Engineer: The target is acylphosphatase from Paracoccus: MTASANVAHERFFIQGRVDSDKFPPWIERHARKLGVACHIDRQDRATLEAVLTGPVELLDAMEMACLLGPFQVWVDQIERRPLNSLPEQ

The starting nanobody is: QVQLQESGGGLVQAGGSLRLSCAASGSSLSNYRVGWYRQAPGKQRELVAVILLGLTDYADSVKGRFTISRDNAKNTVYLQMDSLRPEDTAVYYCNARLVGTREPPYWGQGTQVTVSS

The predicted pose of the binder on its target:
């Protein structure tokens, strides 16, 4: 596997105190700067779920952006799940 | 364990500049979210700037005047403060939190910044 152009489709489960209305624009801004496609599916007090598509190295960068977050957000952990996997059944 | 030591505070006239340093020992800060907070007398402690790797964010009150940066070789995070105003007077603290864990953050002892008119 080379370092270039390995595109992945992943769901990020971002857990913590993540219900701030500043978090979705933060994620979307960083995705736009990196050229990563981003769609946020849901957000509640404890979890934000987003689908991200782009080179794996840039999805790694997106994970770091989410861990930083805007200052009103506290992220405990992020689970990344490939969307190319078979369903859990 | 991480120990944090702030330095670089002092008295400066309005419009002046200071650079604060947060030097770490015990572990590398490279996987830490590092923030500068400040607390003025009688006020709540507030976040000023934060850095994780190359990503940064700032409070609106300091955008364009303050710059947070990291030197991994020196295991040190800096806060460059330009165009200082009397309202920037506070004790400045650095804080480091290891990302991806539930460990509580580490705090420095603080360094006083006083901006006179």
């Amino acid at each position: 596997m080379t370092a270039s152009a390995n595109v992945a489709h992943e769901r990020f489960f971002i857990q913590g105190r993540v219900d701030s209305d500043k978090f979705p624009p933060w994620i979307e801004r960083h995705a736009r700067k990196l050229g990563v496609a981003c769609h946020i599916d849901r957000q509640d007090r404890a979890t934000l779920e987003a689908v991200l598509t782009g080179p794996v190295e840039l999805l790694d960068a997106m994970e770091m952006a989410c861990l930083l977050g805007p200052f009103q957000v506290w992220v405990d952990q992020i689970e990344r799940r490939p969307l190319n996997s078979l369903p859990e059944q | 364990q991480v120990q944090l030591q702030e330095s670089g505070g002092g008295l400066v006239q309005a419009g002046g500049s200071l650079r604060l340093s947060c030097a770490a020992s015990g572990s590398s800060l490279s996987n830490y979210r590092v923030g500068w907070y400040r607390q003025a007398p009688g006020k709540q402690r507030e976040l000023v700037a934060v850095i994780l790797l190359g990503l940064t964010d700032y409070a609106d009150s300091v955008k364009g005047r303050f710059t947070i940066s990291r030197d991994n070789a020196k295991n040190t995070v800096y806060l460059q403060m330009d165009s200082l105003r009397p309202e920037d007077t506070a004790v400045y603290y650095c804080n480091a939190r290891l990302v991806g864990t539930r460990e509580p953050p580490y705090w420095g002892q603080g360094t006083q910044v006083t901006v006179s008119s």

How does it sit?

Analyst: The prediction cannot place it reliably. All structures and binding effects here are computed, not measured. Numbering runs sequentially along each chain, without an antibody scheme, and mutations are always the binder's.

Engineer: Gain, loss or no change from Arg33Gln in CDR1 with Arg97Phe in CDR3?

Analyst: A predicted loss. Two positive charges go, but neither design has a dependable placement, so contacts cannot explain it.

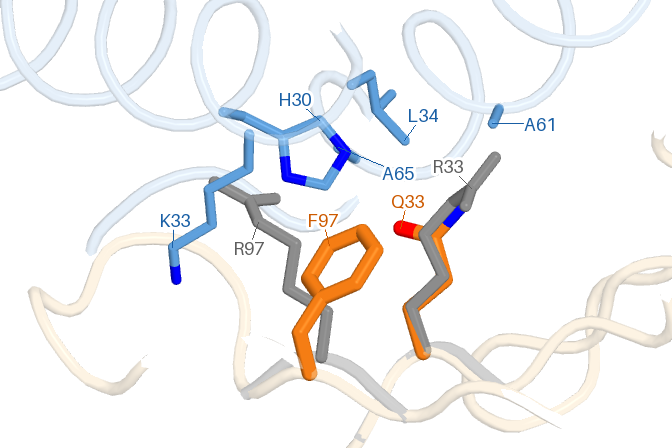
Arg33Gln and Arg97Phe near target His30, Lys33 and Leu34, with the old binder overlaid on the new pose, old side chains gray, new ones orange and target residues blue. The close-ups each come from a single predicted structure, whose polar contacts are dashed; some don't hold up in repeat predictions, and the text doesn't count them.

Engineer: Would I regret ordering Thr56Ile in CDR2 with Arg97Ile?

Analyst: Probably; predicted binding gets worse. Both swap polar side chains for branched hydrocarbon, and the binding mode stays unclear.

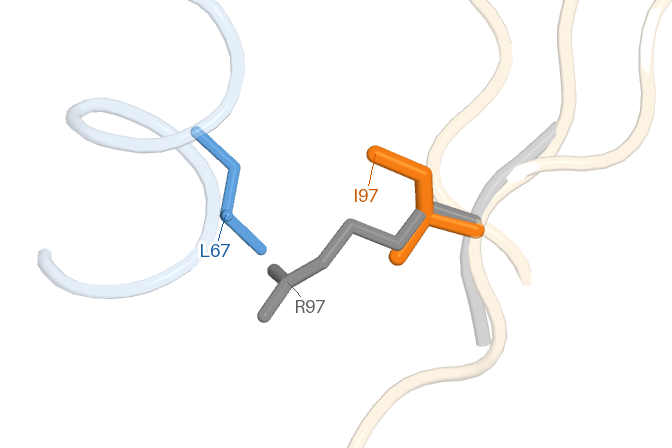
Arg97Ile near target Leu67, with the old binder overlaid on the new pose.

Engineer: Give me a call on Ile51Val with Leu52Ala: keep, cut, or indifferent?

Analyst: Cut; modelled binding worsens. Both CDR2 side chains shrink, again without trustworthy contacts to interpret. The starting design remains the current lead.

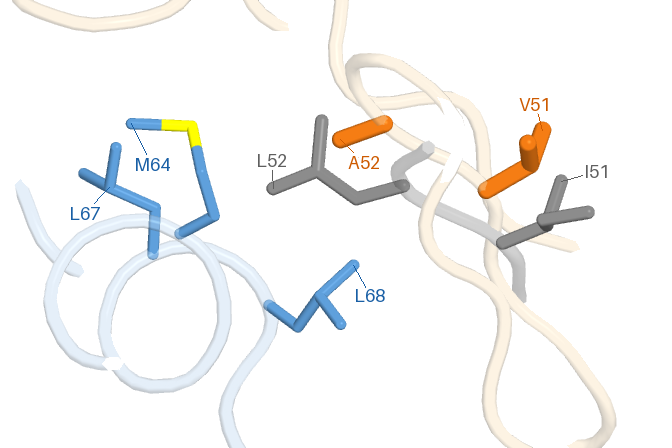
Ile51Val and Leu52Ala with target Met64, Leu67 and Leu68.

Engineer: Gain or loss from Leu53Gly in CDR2 with Gly100Arg in CDR3?

Analyst: A predicted gain, and this mutant becomes the current lead. A credible pose emerges, with binder Arg100 forming a salt bridge to target Glu63 and resting against Leu67 on the same helix. Arginine's charged tip and long stem plausibly suit that pairing. Binder Gly53 makes no consistent contact, though either mutation could contribute.

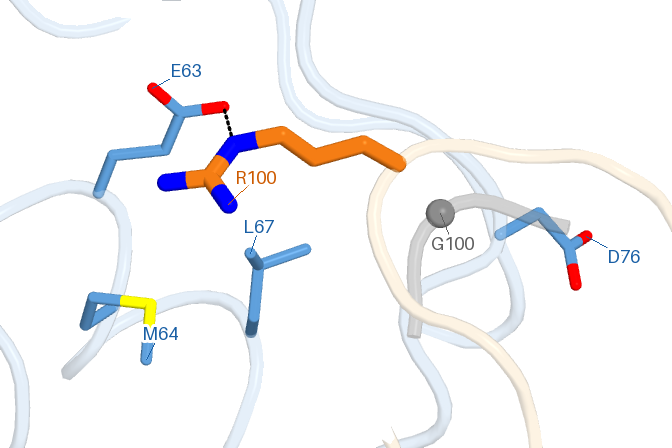
Gly100Arg with target Glu63, Met64, Leu67 and Asp76.

Engineer: Is Leu52Phe with Val99Ile in CDR3 something I'd regret ordering?

Analyst: Probably; computed binding drops. In the current lead, Leu52 nestles against target Met64, Leu67 and Leu68, and binder Val99 also meets that leucine at 67. Enlarging both leaves the pose uncertain, perhaps by crowding this hydrophobic patch.

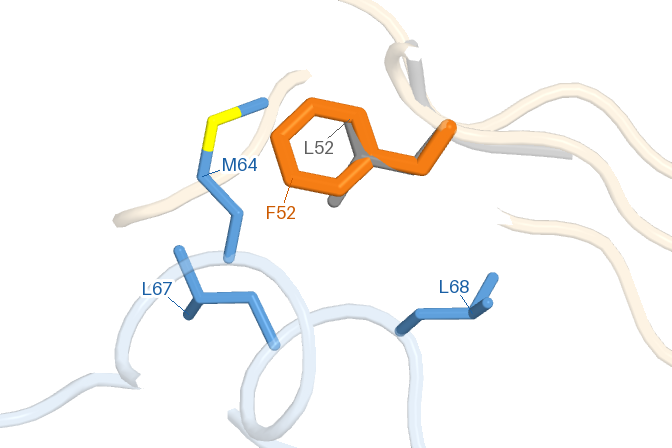
Leu52Phe with target Met64, Leu67 and Leu68.

Engineer: Keep, cut, or indifferent on Asp57Asn in CDR2?

Analyst: Keep; predicted binding improves greatly, so it joins the current lead. Aspartate lies against target Trp26, while asparagine reaches both Trp26 and Phe71. A neutral amide of similar size probably costs less to bury beside aromatic rings than a charged carboxylate.

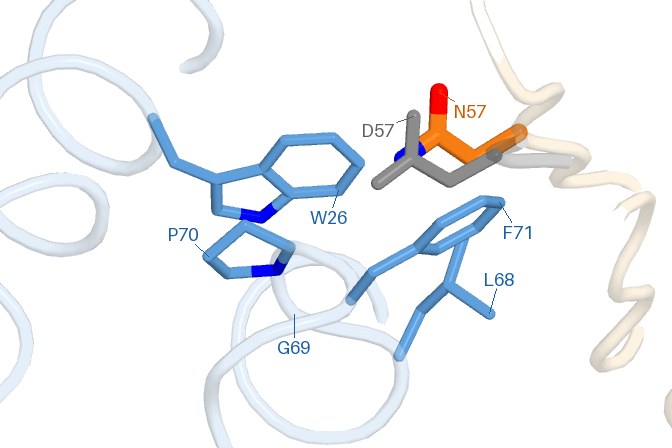
Asp57Asn with target Trp26, Pro70 and Phe71.

Engineer: Gain, loss or no change from Tyr58Trp with Ala59Tyr in CDR2?

Analyst: A large predicted loss. Beforehand, binder Ala59 sits against target Phe71, which binder Tyr58 only grazes. The mutant has no reliable placement, suggesting too little room for the added bulk beside this target loop.

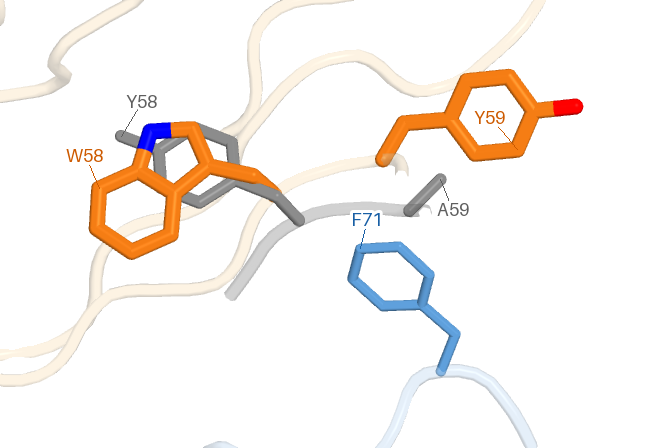
Tyr58Trp and Ala59Tyr with target Phe71.

Engineer: Would I regret ordering Arg97Lys?

Analyst: Not really; predicted binding is about the same, and the current lead keeps arginine. Arginine lies against target Trp74, hydrogen-bonds to the Val75 backbone and forms a salt bridge with Asp76. Lysine retains the Trp74 contact and bonds to the Asp76 backbone instead, so that salt bridge seems replaceable.

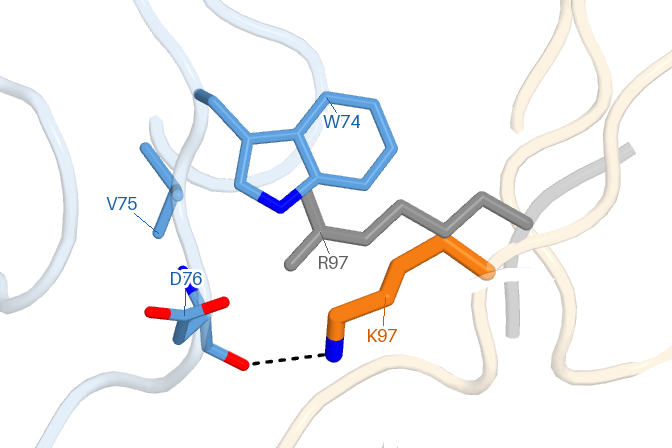
Arg97Lys with target Trp74, Val75 and Asp76.

Engineer: Your call on Leu52Ile with Arg102Thr in CDR3?

Analyst: Cut; modelled binding worsens sharply, and the pose becomes uncertain. Isoleucine changes the branching against target Met64, Leu67 and Leu68, while threonine cannot reproduce binder Arg102's salt bridge to target Asp76. Either could be responsible.

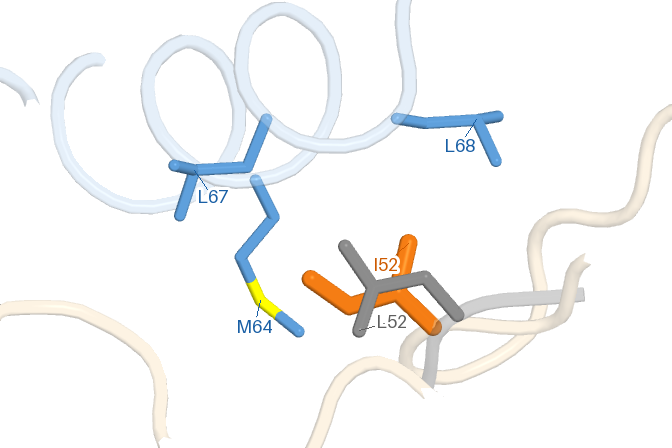
Leu52Ile with target Met64, Leu67 and Leu68.

Engineer: Gain or loss from Arg33Gln alone?

Analyst: A predicted loss. Arginine hydrogen-bonds to the backbone of target Leu68, whereas glutamine merely brushes Leu67 and Leu68. It is probably too short to make that bond.

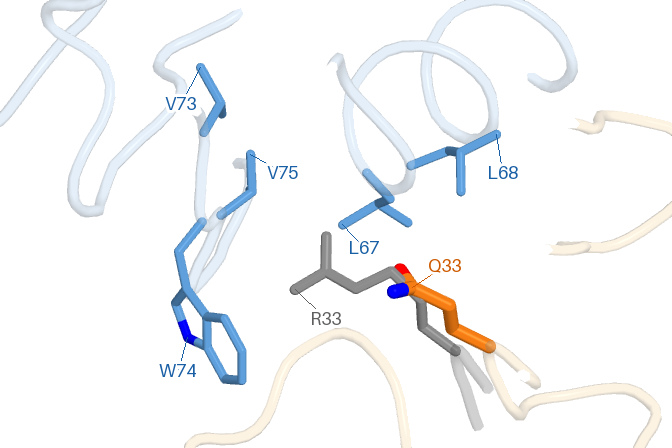
Arg33Gln with target Leu67, Leu68 and Trp74.

Engineer: Would I regret Arg33Val together with Leu55Lys in CDR2?

Analyst: Probably; expected binding is far worse, with no dependable pose. Valine's side chain cannot bond to the target Leu68 backbone, and lysine brings charge where leucine covers target Met64 and Ala65. Both look unfavorable, but their effects aren't separated.

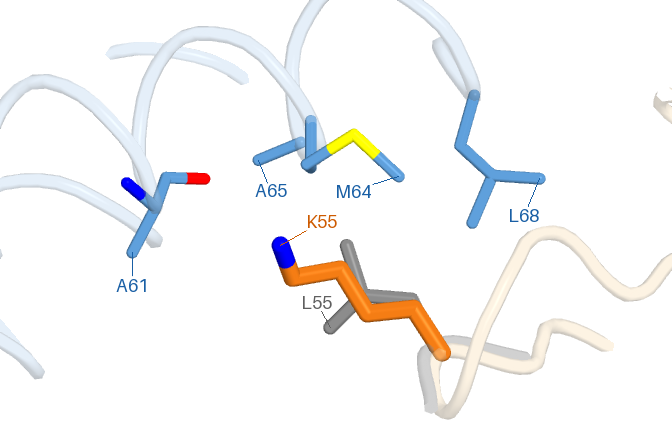
Leu55Lys overlaid on the earlier pose, with target Ala61, Met64, Ala65 and Leu68.

Engineer: Keep or cut Arg97Ala with Pro105Tyr, both in CDR3?

Analyst: Cut; computed binding falls steeply. Alanine loses the bonds to target Val75 and Asp76 and scarcely reaches Trp74. Tyrosine touches that tryptophan as proline does, and binder Arg33 now joins it there, apparently without making up the deficit.

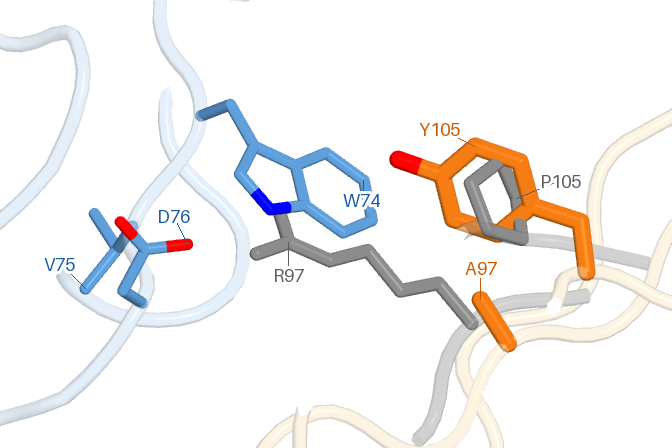
Arg97Ala and Pro105Tyr with target Trp74, Val75 and Asp76.

Engineer: Gain, loss or no change from Leu55Pro with Pro105Leu?

Analyst: A large predicted loss. In the current lead, Leu55 meets target Met64 and Ala65, and Pro105 meets target Trp74. The mutant cannot be placed reliably; adding one proline and removing another may reshape both binder loops.

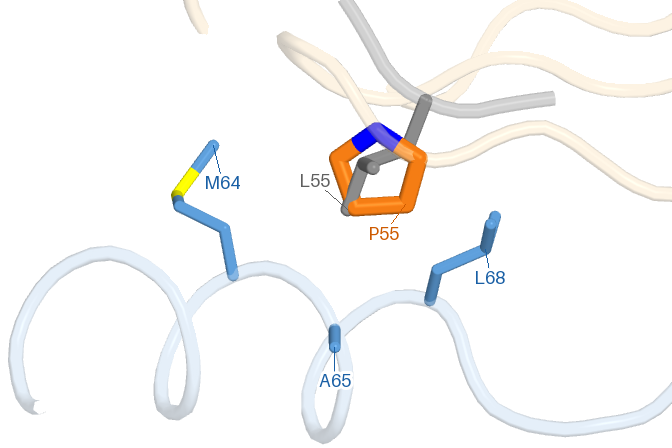
Leu55Pro with target Met64, Ala65 and Leu68.

Engineer: Is Thr101Tyr with Pro105Phe an order I'd regret?

Analyst: Probably; modelled binding gets much worse. Binder Thr101's backbone hydrogen bond to the target Asp76 backbone gives way to a glancing contact, and phenylalanine only skims target Trp74. The two rings may push CDR3 off that strand.

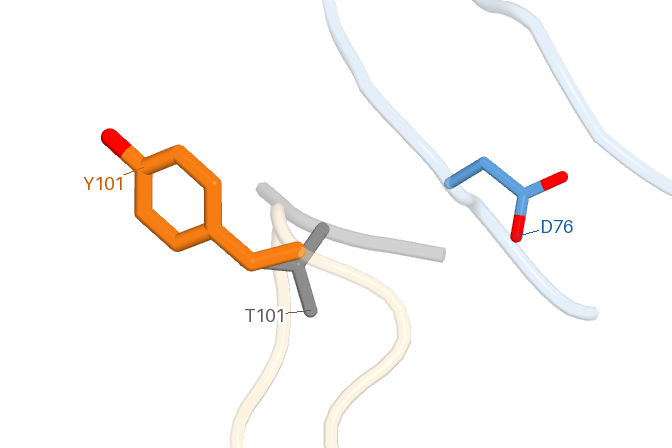
Thr101Tyr with target Asp76.

Engineer: Give me a call on Arg97Met.

Analyst: Cut; predicted binding is far worse. Methionine still lies against target Trp74, as binder Arg33 now does, but the bonds to target Val75 and Asp76 vanish. Since lysine is tolerated, this position seems to need a positive, hydrogen-bonding tip as well as length.

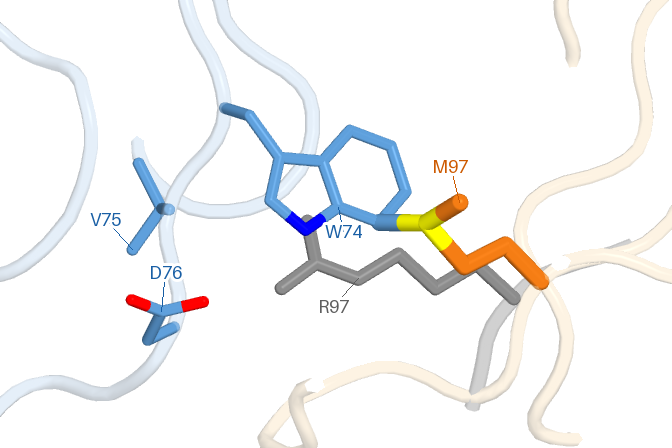
Arg97Met with target Trp74, Val75 and Asp76.

Engineer: Gain or loss from Leu55Phe with Arg102Lys?

Analyst: A predicted gain, and both enter the current lead. Phenylalanine keeps leucine's contacts with target Met64 and Ala65 and adds His30 and Ala61. Lysine stays against target Asp76 but loses the salt bridge. The ring's broader coverage of the helical surface is a plausible cause, though neither mutation is isolated.

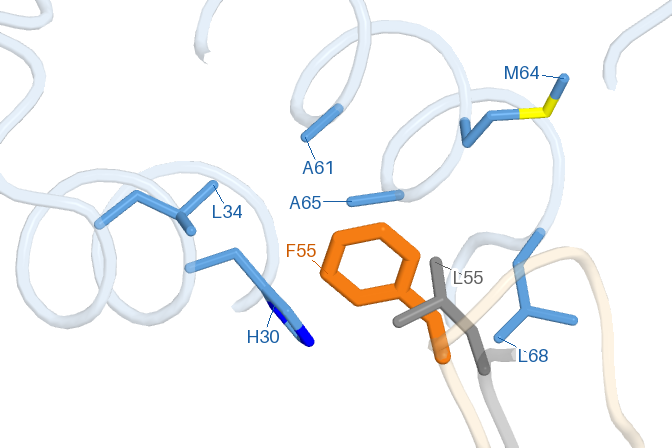
Leu55Phe with target His30, Ala61, Met64 and Ala65.

Engineer: Would I regret ordering Arg97Lys with Arg100Phe?

Analyst: Probably; computed binding is much weaker and the pose is unresolved. Arg97Lys alone is neutral in the previous lead, so suspicion falls on phenylalanine, which cannot replace binder Arg100's salt bridge to target Glu63.

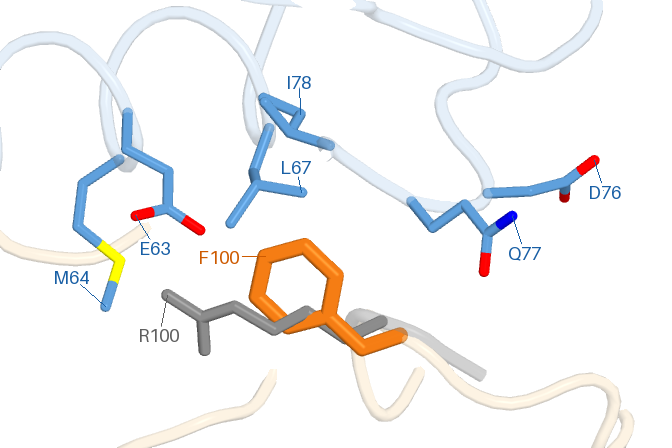
Arg100Phe overlaid on the earlier pose, with target Glu63, Met64 and Leu67.

Engineer: Keep, cut, or indifferent on Leu52Phe alone?

Analyst: Cut; predicted binding worsens. Phenylalanine touches target Met64, Leu67 and Leu68 just as leucine does, and binder Thr101 even gains a backbone hydrogen bond with target Asp76. The contacts don't explain this loss.

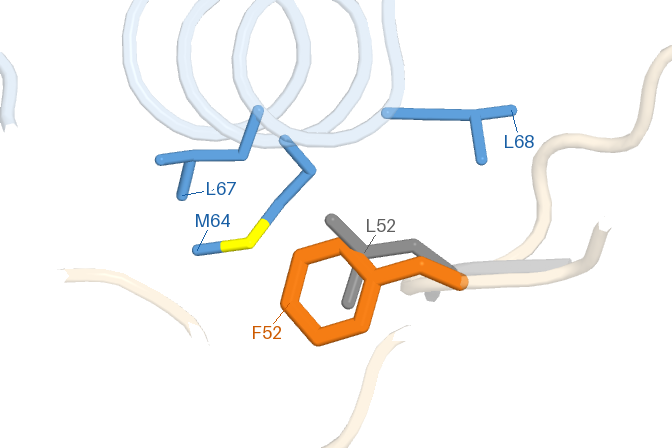
Leu52Phe with target Met64, Leu67 and Leu68.

Engineer: Which design is best overall?

Analyst: The one carrying Leu53Gly, Leu55Phe, Asp57Asn, Gly100Arg and Arg102Lys. It is predicted to bind far better than the start, with a confidently modelled interface. Its sequence is: QVQLQESGGGLVQAGGSLRLSCAASGSSLSNYRVGWYRQAPGKQRELVAVILGGFTNYADSVKGRFTISRDNAKNTVYLQMDSLRPEDTAVYYCNARLVRTKEPPYWGQGTQVTVSS

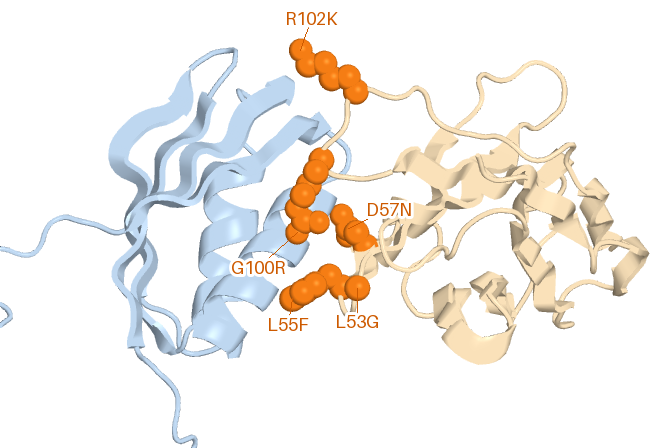
The final complex, with the target pale blue, the binder pale orange and side chains that differ from the start as orange spheres.

Engineer: So what does this target want from a binder?

Analyst: The predictions favor hydrophobic cover over the target helix bearing Met64, Leu67 and Leu68, supplied by binder Leu52, Phe55 and Val99, with Arg33 also reaching target Leu68. Binder Leu47, in the framework, and Val50 meet target Phe71. Beside that ring and target Trp26, neutral asparagine is strongly preferred to aspartate at binder position 57.

They also favor long, positive CDR3 side chains near the target's acids: Arg100 by target Glu63, arginine or lysine at 97 along target Trp74 to Asp76, and Lys102 by target Asp76.

They argue against uncharged residues at binder position 97, phenylalanine at 52 and shortening Arg33. Less certainly, because the mutations come in pairs, they disfavor extra bulk at 58 and 59, lysine or proline at 55, and replacing Arg100 or Pro105.